Variants of a nanobody against a PTS EIIB type-1 domain-containing protein

Target sequence: MSTRHGNRNEEEPMADIKAADIIAALGGVDNIEEVEGCITRLRVEVEDGDLVDKAALQAAGAQAVVGGGTGWQVIVGTVADNLAQDIQDEL

Starting nanobody (VHH): DVQLVESGGGVVQPGGSLRLSCVASGYTSLILFVGWYRQAPGKEREKVAHIFSTGKLNYADSAKGRFTISRDESKNTVYLQMNSLRPEDTAAYYCRAVLPGEAEAYWGQGTLVTVSS

The site on the target, a PTS EIIB type-1 domain-containing protein, consisted mainly of two stretches. One ran from Ala20 to Asp30, with helical residues flanking a loop at Gly27 and Gly28. The other held Leu51 and Ala56 alongside the acidic Asp48, Asp50 and Asp53. Residues are numbered sequentially along each chain, without an antibody numbering scheme. Every structure and every statement about binding here came from computation rather than experiment. Each mutant was made from, and compared with, the working design, meaning the best nanobody sequence up to that point.

The N58I edit in CDR2 was predicted to be helpful. Asn58 had both hydrogen-bonded to the target's Asp50 and rested against it, whereas Ile58 kept only the packing. The hydrogen bond was apparently dispensable, perhaps because it barely repaid the cost of stripping water from two polar groups. This mutant became the working design.

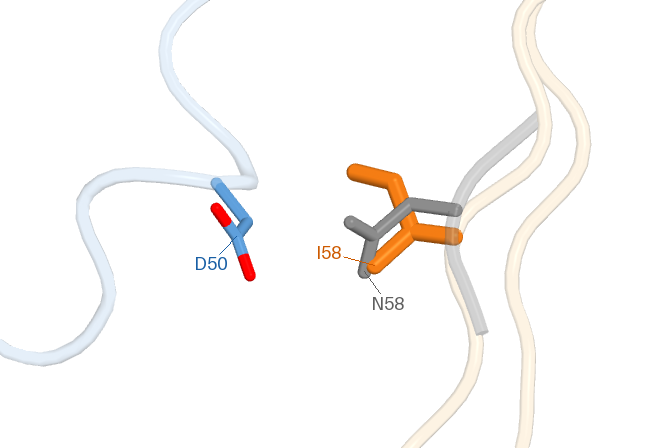
The N58I edit beside target Asp50, with the old side chain in gray, the new one in orange and the target in blue. In every panel, a dashed line is a polar contact in that particular model; a bond that most other predictions lack is treated as absent in the text.

A103F, in CDR3, was predicted to be harmful. Ala103 had fitted against target Ile23 while its backbone hydrogen-bonded to that of target Val29. With phenylalanine there, the nanobody could not be placed reliably. Backbone pairing requires a close approach, which a bulky ring may have obstructed.

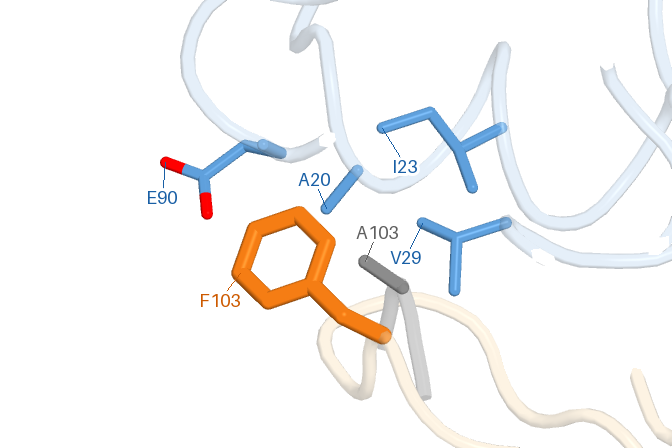
A103F with target Ala20, Ile23, Val29 and Glu90.

In CDR1, L32F was predicted to be harmful. Leu32 had lain against target Ala24 and Ala56, but Phe32 found no consistent partner. The neighboring Phe33 also moved from target Gly27 and Leu51 to Ala24, Ala25 and Asp53, suggesting that the extra ring changed how the loop sat.

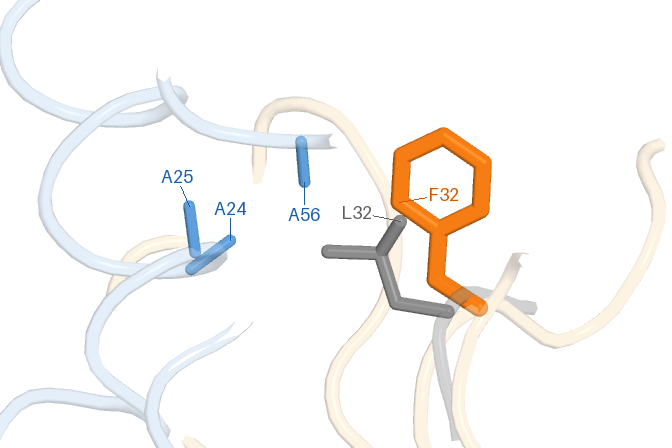
L32F with target Ala24, Ala25 and Ala56.

A mutant combining F33L in CDR1 with R96N in CDR3 was predicted to be very harmful. No dependable binding arrangement emerged. Phe33 had covered target Gly27 and Leu51, while Arg96 had formed a hydrogen bond to the Gly27 backbone and a salt bridge with target Asp30. A short, neutral asparagine probably could not replace those links, although the effects of the two edits were not separated.

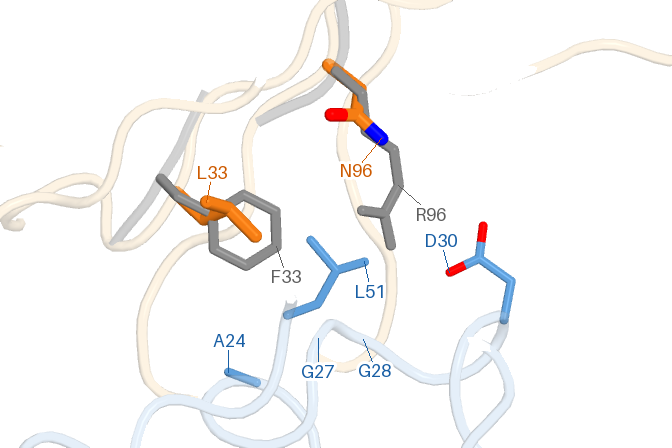
F33L and R96N overlaid on the working design's pose, with target Ala24, Gly27, Gly28, Asp30 and Leu51.

The CDR3 edit L99N was predicted to be harmless, leaving the ranking about the same. Both side chains only grazed target Ala24. Elsewhere, Leu32 lost its contact with that alanine, Phe33 traded target Gly27 and Leu51 for Asp53 and Ala56, and the nanobody's Ser53 gained a backbone hydrogen bond to target Asp53. These changes may have offset one another, and Leu99 was retained.

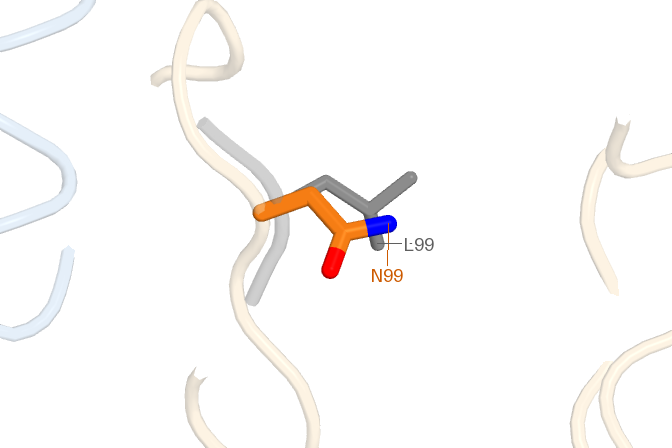
L99N, with no target residue near enough to be drawn.

Together, F52G in CDR2 and A103L in CDR3 were predicted to be severely harmful. Phe52 had packed against target Leu51 and Asp53, and glycine left no side chain to do so. Leucine meanwhile added bulk where Ala103 had approached target Ile23 and Val29. Either change could explain why the modelled complex became uncertain.

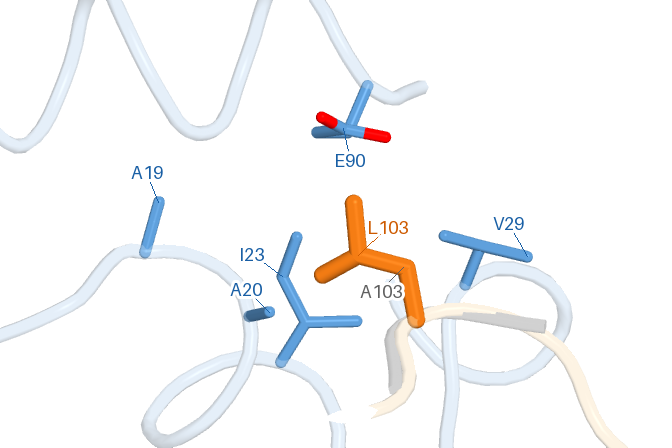
A103L overlaid on the working design's pose, with target Ala19, Ala20, Ile23, Val29 and Glu90.

The CDR3 pair R96K and P100E was predicted to be harmful. Lys96 preserved the hydrogen bond to the target's Gly27 backbone but lost the salt bridge with Asp30, and the nanobody's Val98 gained contact with Gly27. Pro100 had brushed target Asp21 and Ala24, while Glu100 brushed only Ala24. The cost may have come from the missing salt bridge, from a new negative charge near an acidic surface, or from both.

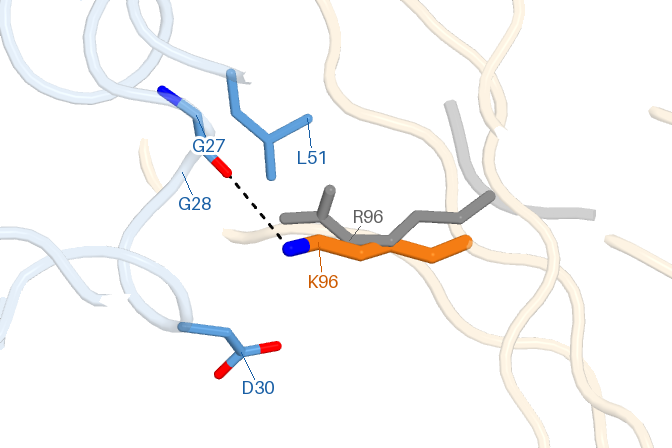
R96K with target Gly27, Gly28, Asp30 and Leu51.

F52Y was predicted to be very harmful, although it added only a hydroxyl group. The phenylalanine had rested on target Leu51 and Asp53, whereas the tyrosine mutant had no well-defined position on the target. There may have been neither room nor a suitable hydrogen-bond partner for a polar group at the ring's tip.

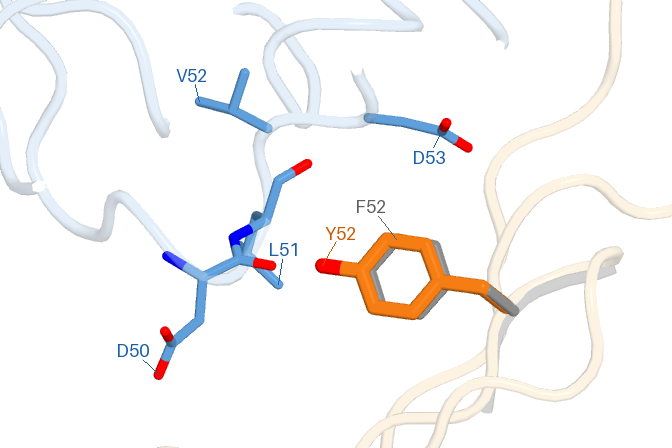
F52Y overlaid on the working design's pose, with target Asp50, Leu51, Val52 and Asp53.

Within CDR3, V98L was predicted to be strongly harmful. Val98 had sat against Ala24 on the target helix, and with leucine no trustworthy complex was obtained. Both residues are hydrophobic, so the likelier problem was leucine's greater length or different branching.

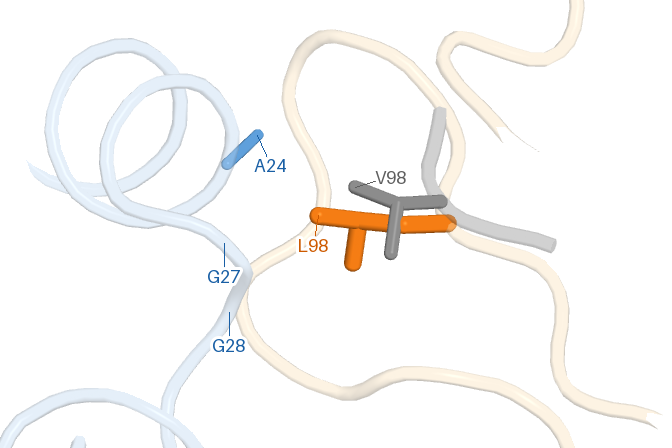
V98L with target Ala24, Gly27 and Gly28.

Combining H50I in CDR2 with R96Q in CDR3 was predicted to be very harmful. His50 had contacted target Leu51, and Arg96 had linked target Gly27 and Asp30, but the mutant's placement was too uncertain to assign contacts. Glutamine cannot form a salt bridge, which offered one explanation. The contribution of H50I remained unknown.

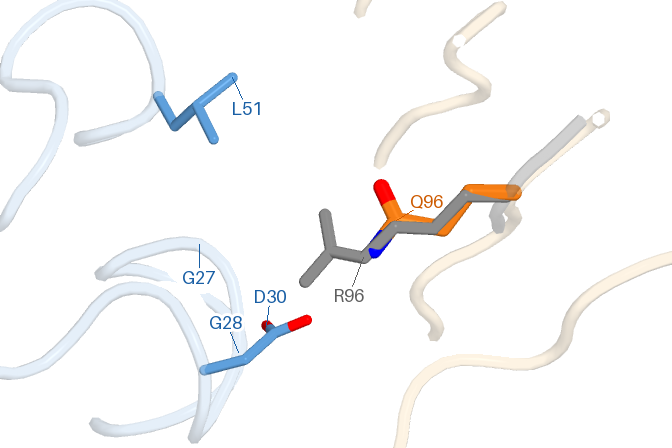
R96Q overlaid on the working design's pose, with target Gly27, Gly28, Asp30 and Leu51.

The mutant carrying L32K and F52L was predicted to be harmful. It put a charge where Leu32 had met target Ala24 and Ala56, and removed the ring that had covered target Leu51 and Asp53. No convincing binding mode remained, plausibly because one or both of these packing patches had been weakened.

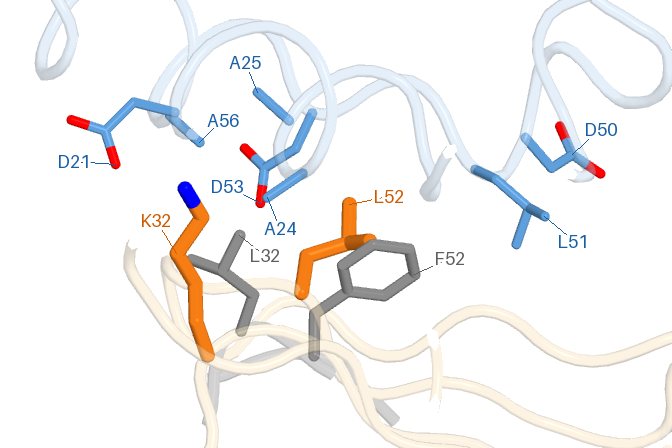
F52L and L32K with target Asp21, Ala24, Ala25, Asp50, Leu51, Asp53 and Ala56.

The A103H edit was predicted to be severely harmful. Alanine had allowed packing against target Ile23 and backbone pairing with target Val29, but with histidine the nanobody had no reliable placement. Phenylalanine, leucine (alongside F52G) and histidine had now all given uncertain complexes. They differ in polarity and are all much larger than alanine, which pointed to a shortage of space.

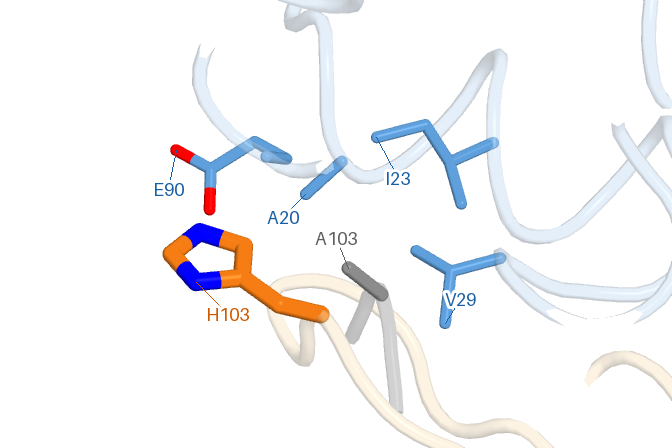
A103H with target Ala20, Ile23, Val29 and Glu90.

F33I, in CDR1, was predicted to be very helpful. Ile33 kept the contact with target Leu51 and gave up the one with Gly27. In CDR3, Val98 now reached that glycine, and Glu104 packed against target Val29. The smaller, branched side chain may have let CDR3 settle more closely. Leucine had also reduced the size at position 33, but any benefit could have been masked by the accompanying R96N. F33I joined N58I in the working design.

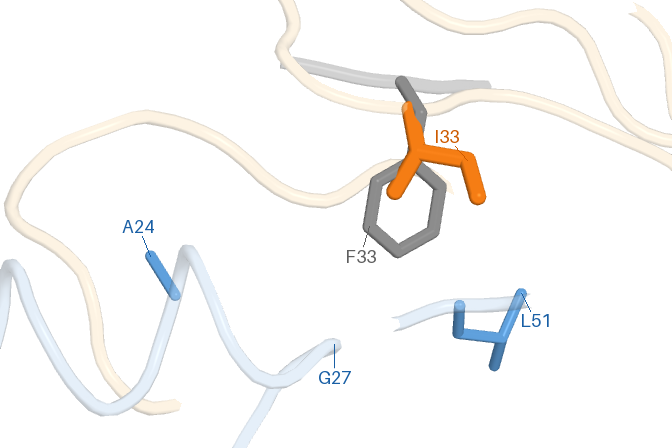
F33I with target Ala24, Gly27 and Leu51.

In CDR3, E102A was predicted to be harmful. Glutamate and alanine alike made only glancing contact with target Ala20 and Ala24, so the contacts did not explain the result. Glu102 stayed in place.

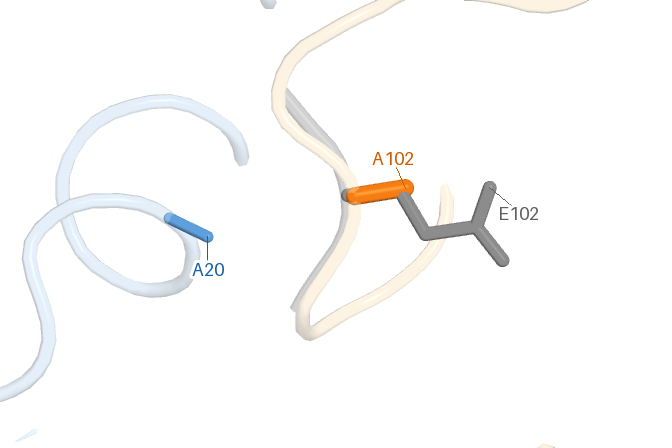
E102A with target Ala20.

Made together in CDR3, P100R and E104H were predicted to be strongly helpful. The contacts were unchanged and offered no direct explanation: Arg100 skimmed target Asp21 and Ala24 as the proline had, and His104 lay against target Val29 as the glutamate had. The pair did add a positive charge and remove a negative one, which may have suited a target presenting Asp21 and Glu90 nearby. Neither edit was tested alone, so the gain could not be apportioned. Both entered the working design.

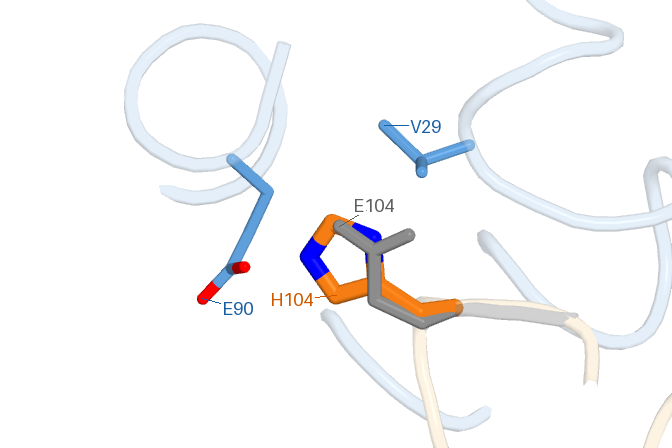
E104H with target Val29 and Glu90.

G101N, also in CDR3, was predicted to be harmless but brought no clear benefit. Asn101 kept the glycine's backbone hydrogen bond to target Asp21 and added packing against the same residue. A bond made by the backbone can survive a change of side chain, which may explain the tolerance. The working design kept Gly101.

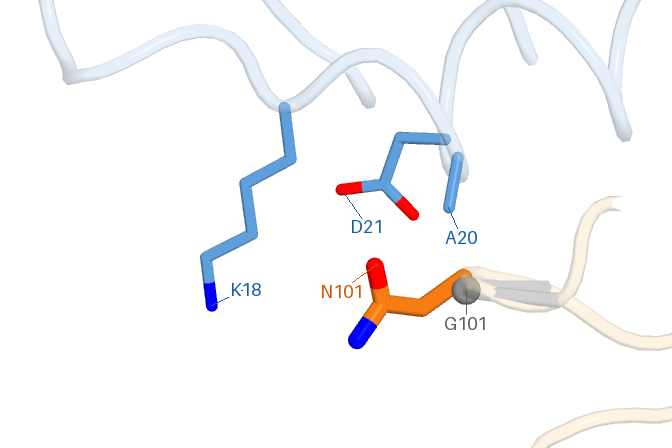
G101N with target Lys18, Ala20 and Asp21.

Pairing F52L with V98L was predicted to be very harmful. Leu52 still met target Asp53 but lost the phenylalanine's contact with target Leu51. Leu98 reached target Gly28 in addition to the Ala24 and Gly27 that valine had touched. Since V98L alone had fared badly, that added contact may have reflected crowding of the target loop, though the lost hydrophobic packing at position 52 could also have contributed.

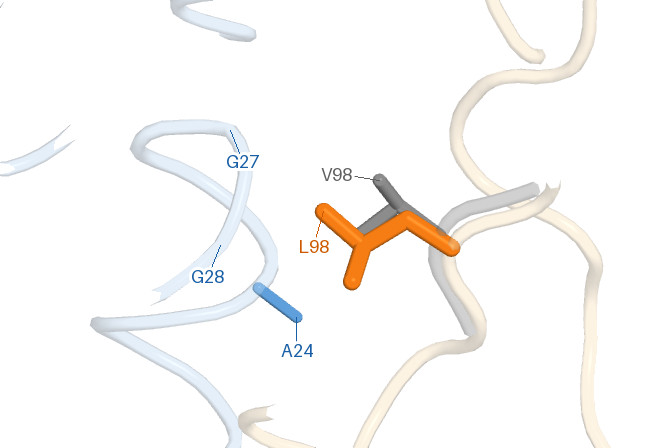
V98L with target Ala24, Gly27 and Gly28.

The adjacent CDR3 edits H104P and A105G were predicted to be severely harmful. His104 had rested on target Val29, and Ala105 had lain at the edge of contact with target Asp30, but the mutant could not be positioned with any certainty. Proline restricts the backbone and glycine loosens it, so either might have disturbed the pairing between nearby Ala103 and the target.

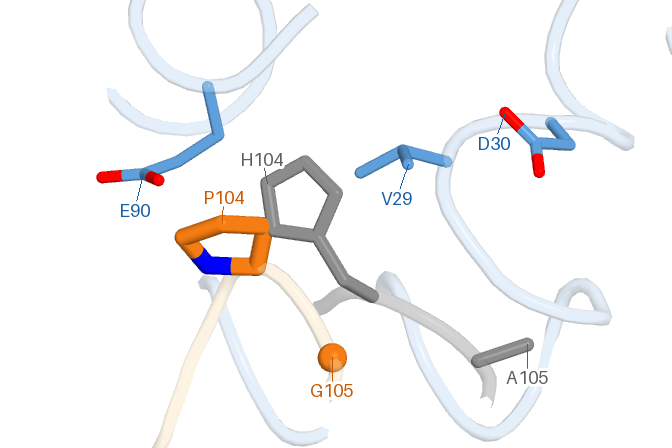
H104P and A105G with target Val29, Asp30 and Glu90.

The best design overall carried F33I, N58I, P100R and E104H. It ranked far above the starting nanobody, and its interface was predicted with confidence.

Final nanobody: DVQLVESGGGVVQPGGSLRLSCVASGYTSLILIVGWYRQAPGKEREKVAHIFSTGKLIYADSAKGRFTISRDESKNTVYLQMNSLRPEDTAAYYCRAVLRGEAHAYWGQGTLVTVSS

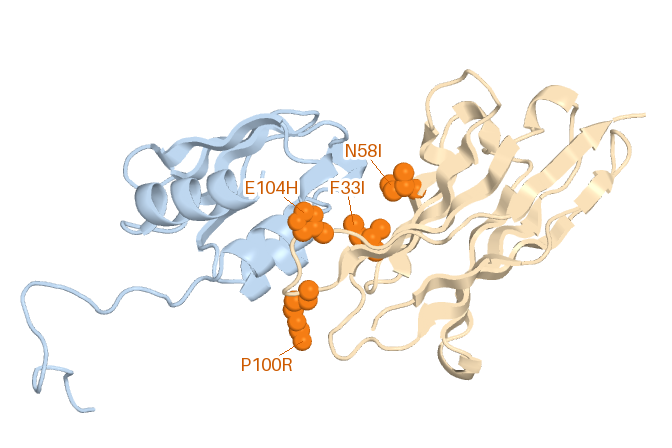
The whole final complex, with the target in pale blue, the nanobody in pale orange and the side chains that differ from the start as orange spheres.

Against this target, the predictions favored closely fitted, mostly nonpolar packing bordered by positive charge. The nanobody's Ile33, His50 and Phe52 gathered around target Leu51, Leu32 spanned target Ala24 and Ala56, and Ile58 lay against target Asp50. Isoleucine was preferred to phenylalanine at position 33 and to asparagine at 58, while position 52 did best with an unsubstituted phenyl ring. Along the target's helix and glycine loop, CDR3 was best served by small side chains, with valine at 98 and alanine at 103. Backbone hydrogen bonds ran from Gly101 to target Asp21 and from Ala103 to target Val29, on which His104 also packed. The acidic residues were met by salt bridges from Arg96 to target Asp30 and from framework Lys47, which was never varied, to target Asp48 and Asp50. Arg100 and His104 were favored as a pair.

The predictions argued against extra bulk at nanobody positions 32, 98 and 103, tyrosine at 52 and alanine at 102. On the weaker evidence of combined edits, they also disfavored replacing Arg96, shrinking Phe52, placing a charge at 32, and putting proline and glycine at 104 and 105. Positions 99 and 101 each accepted asparagine with little predicted effect.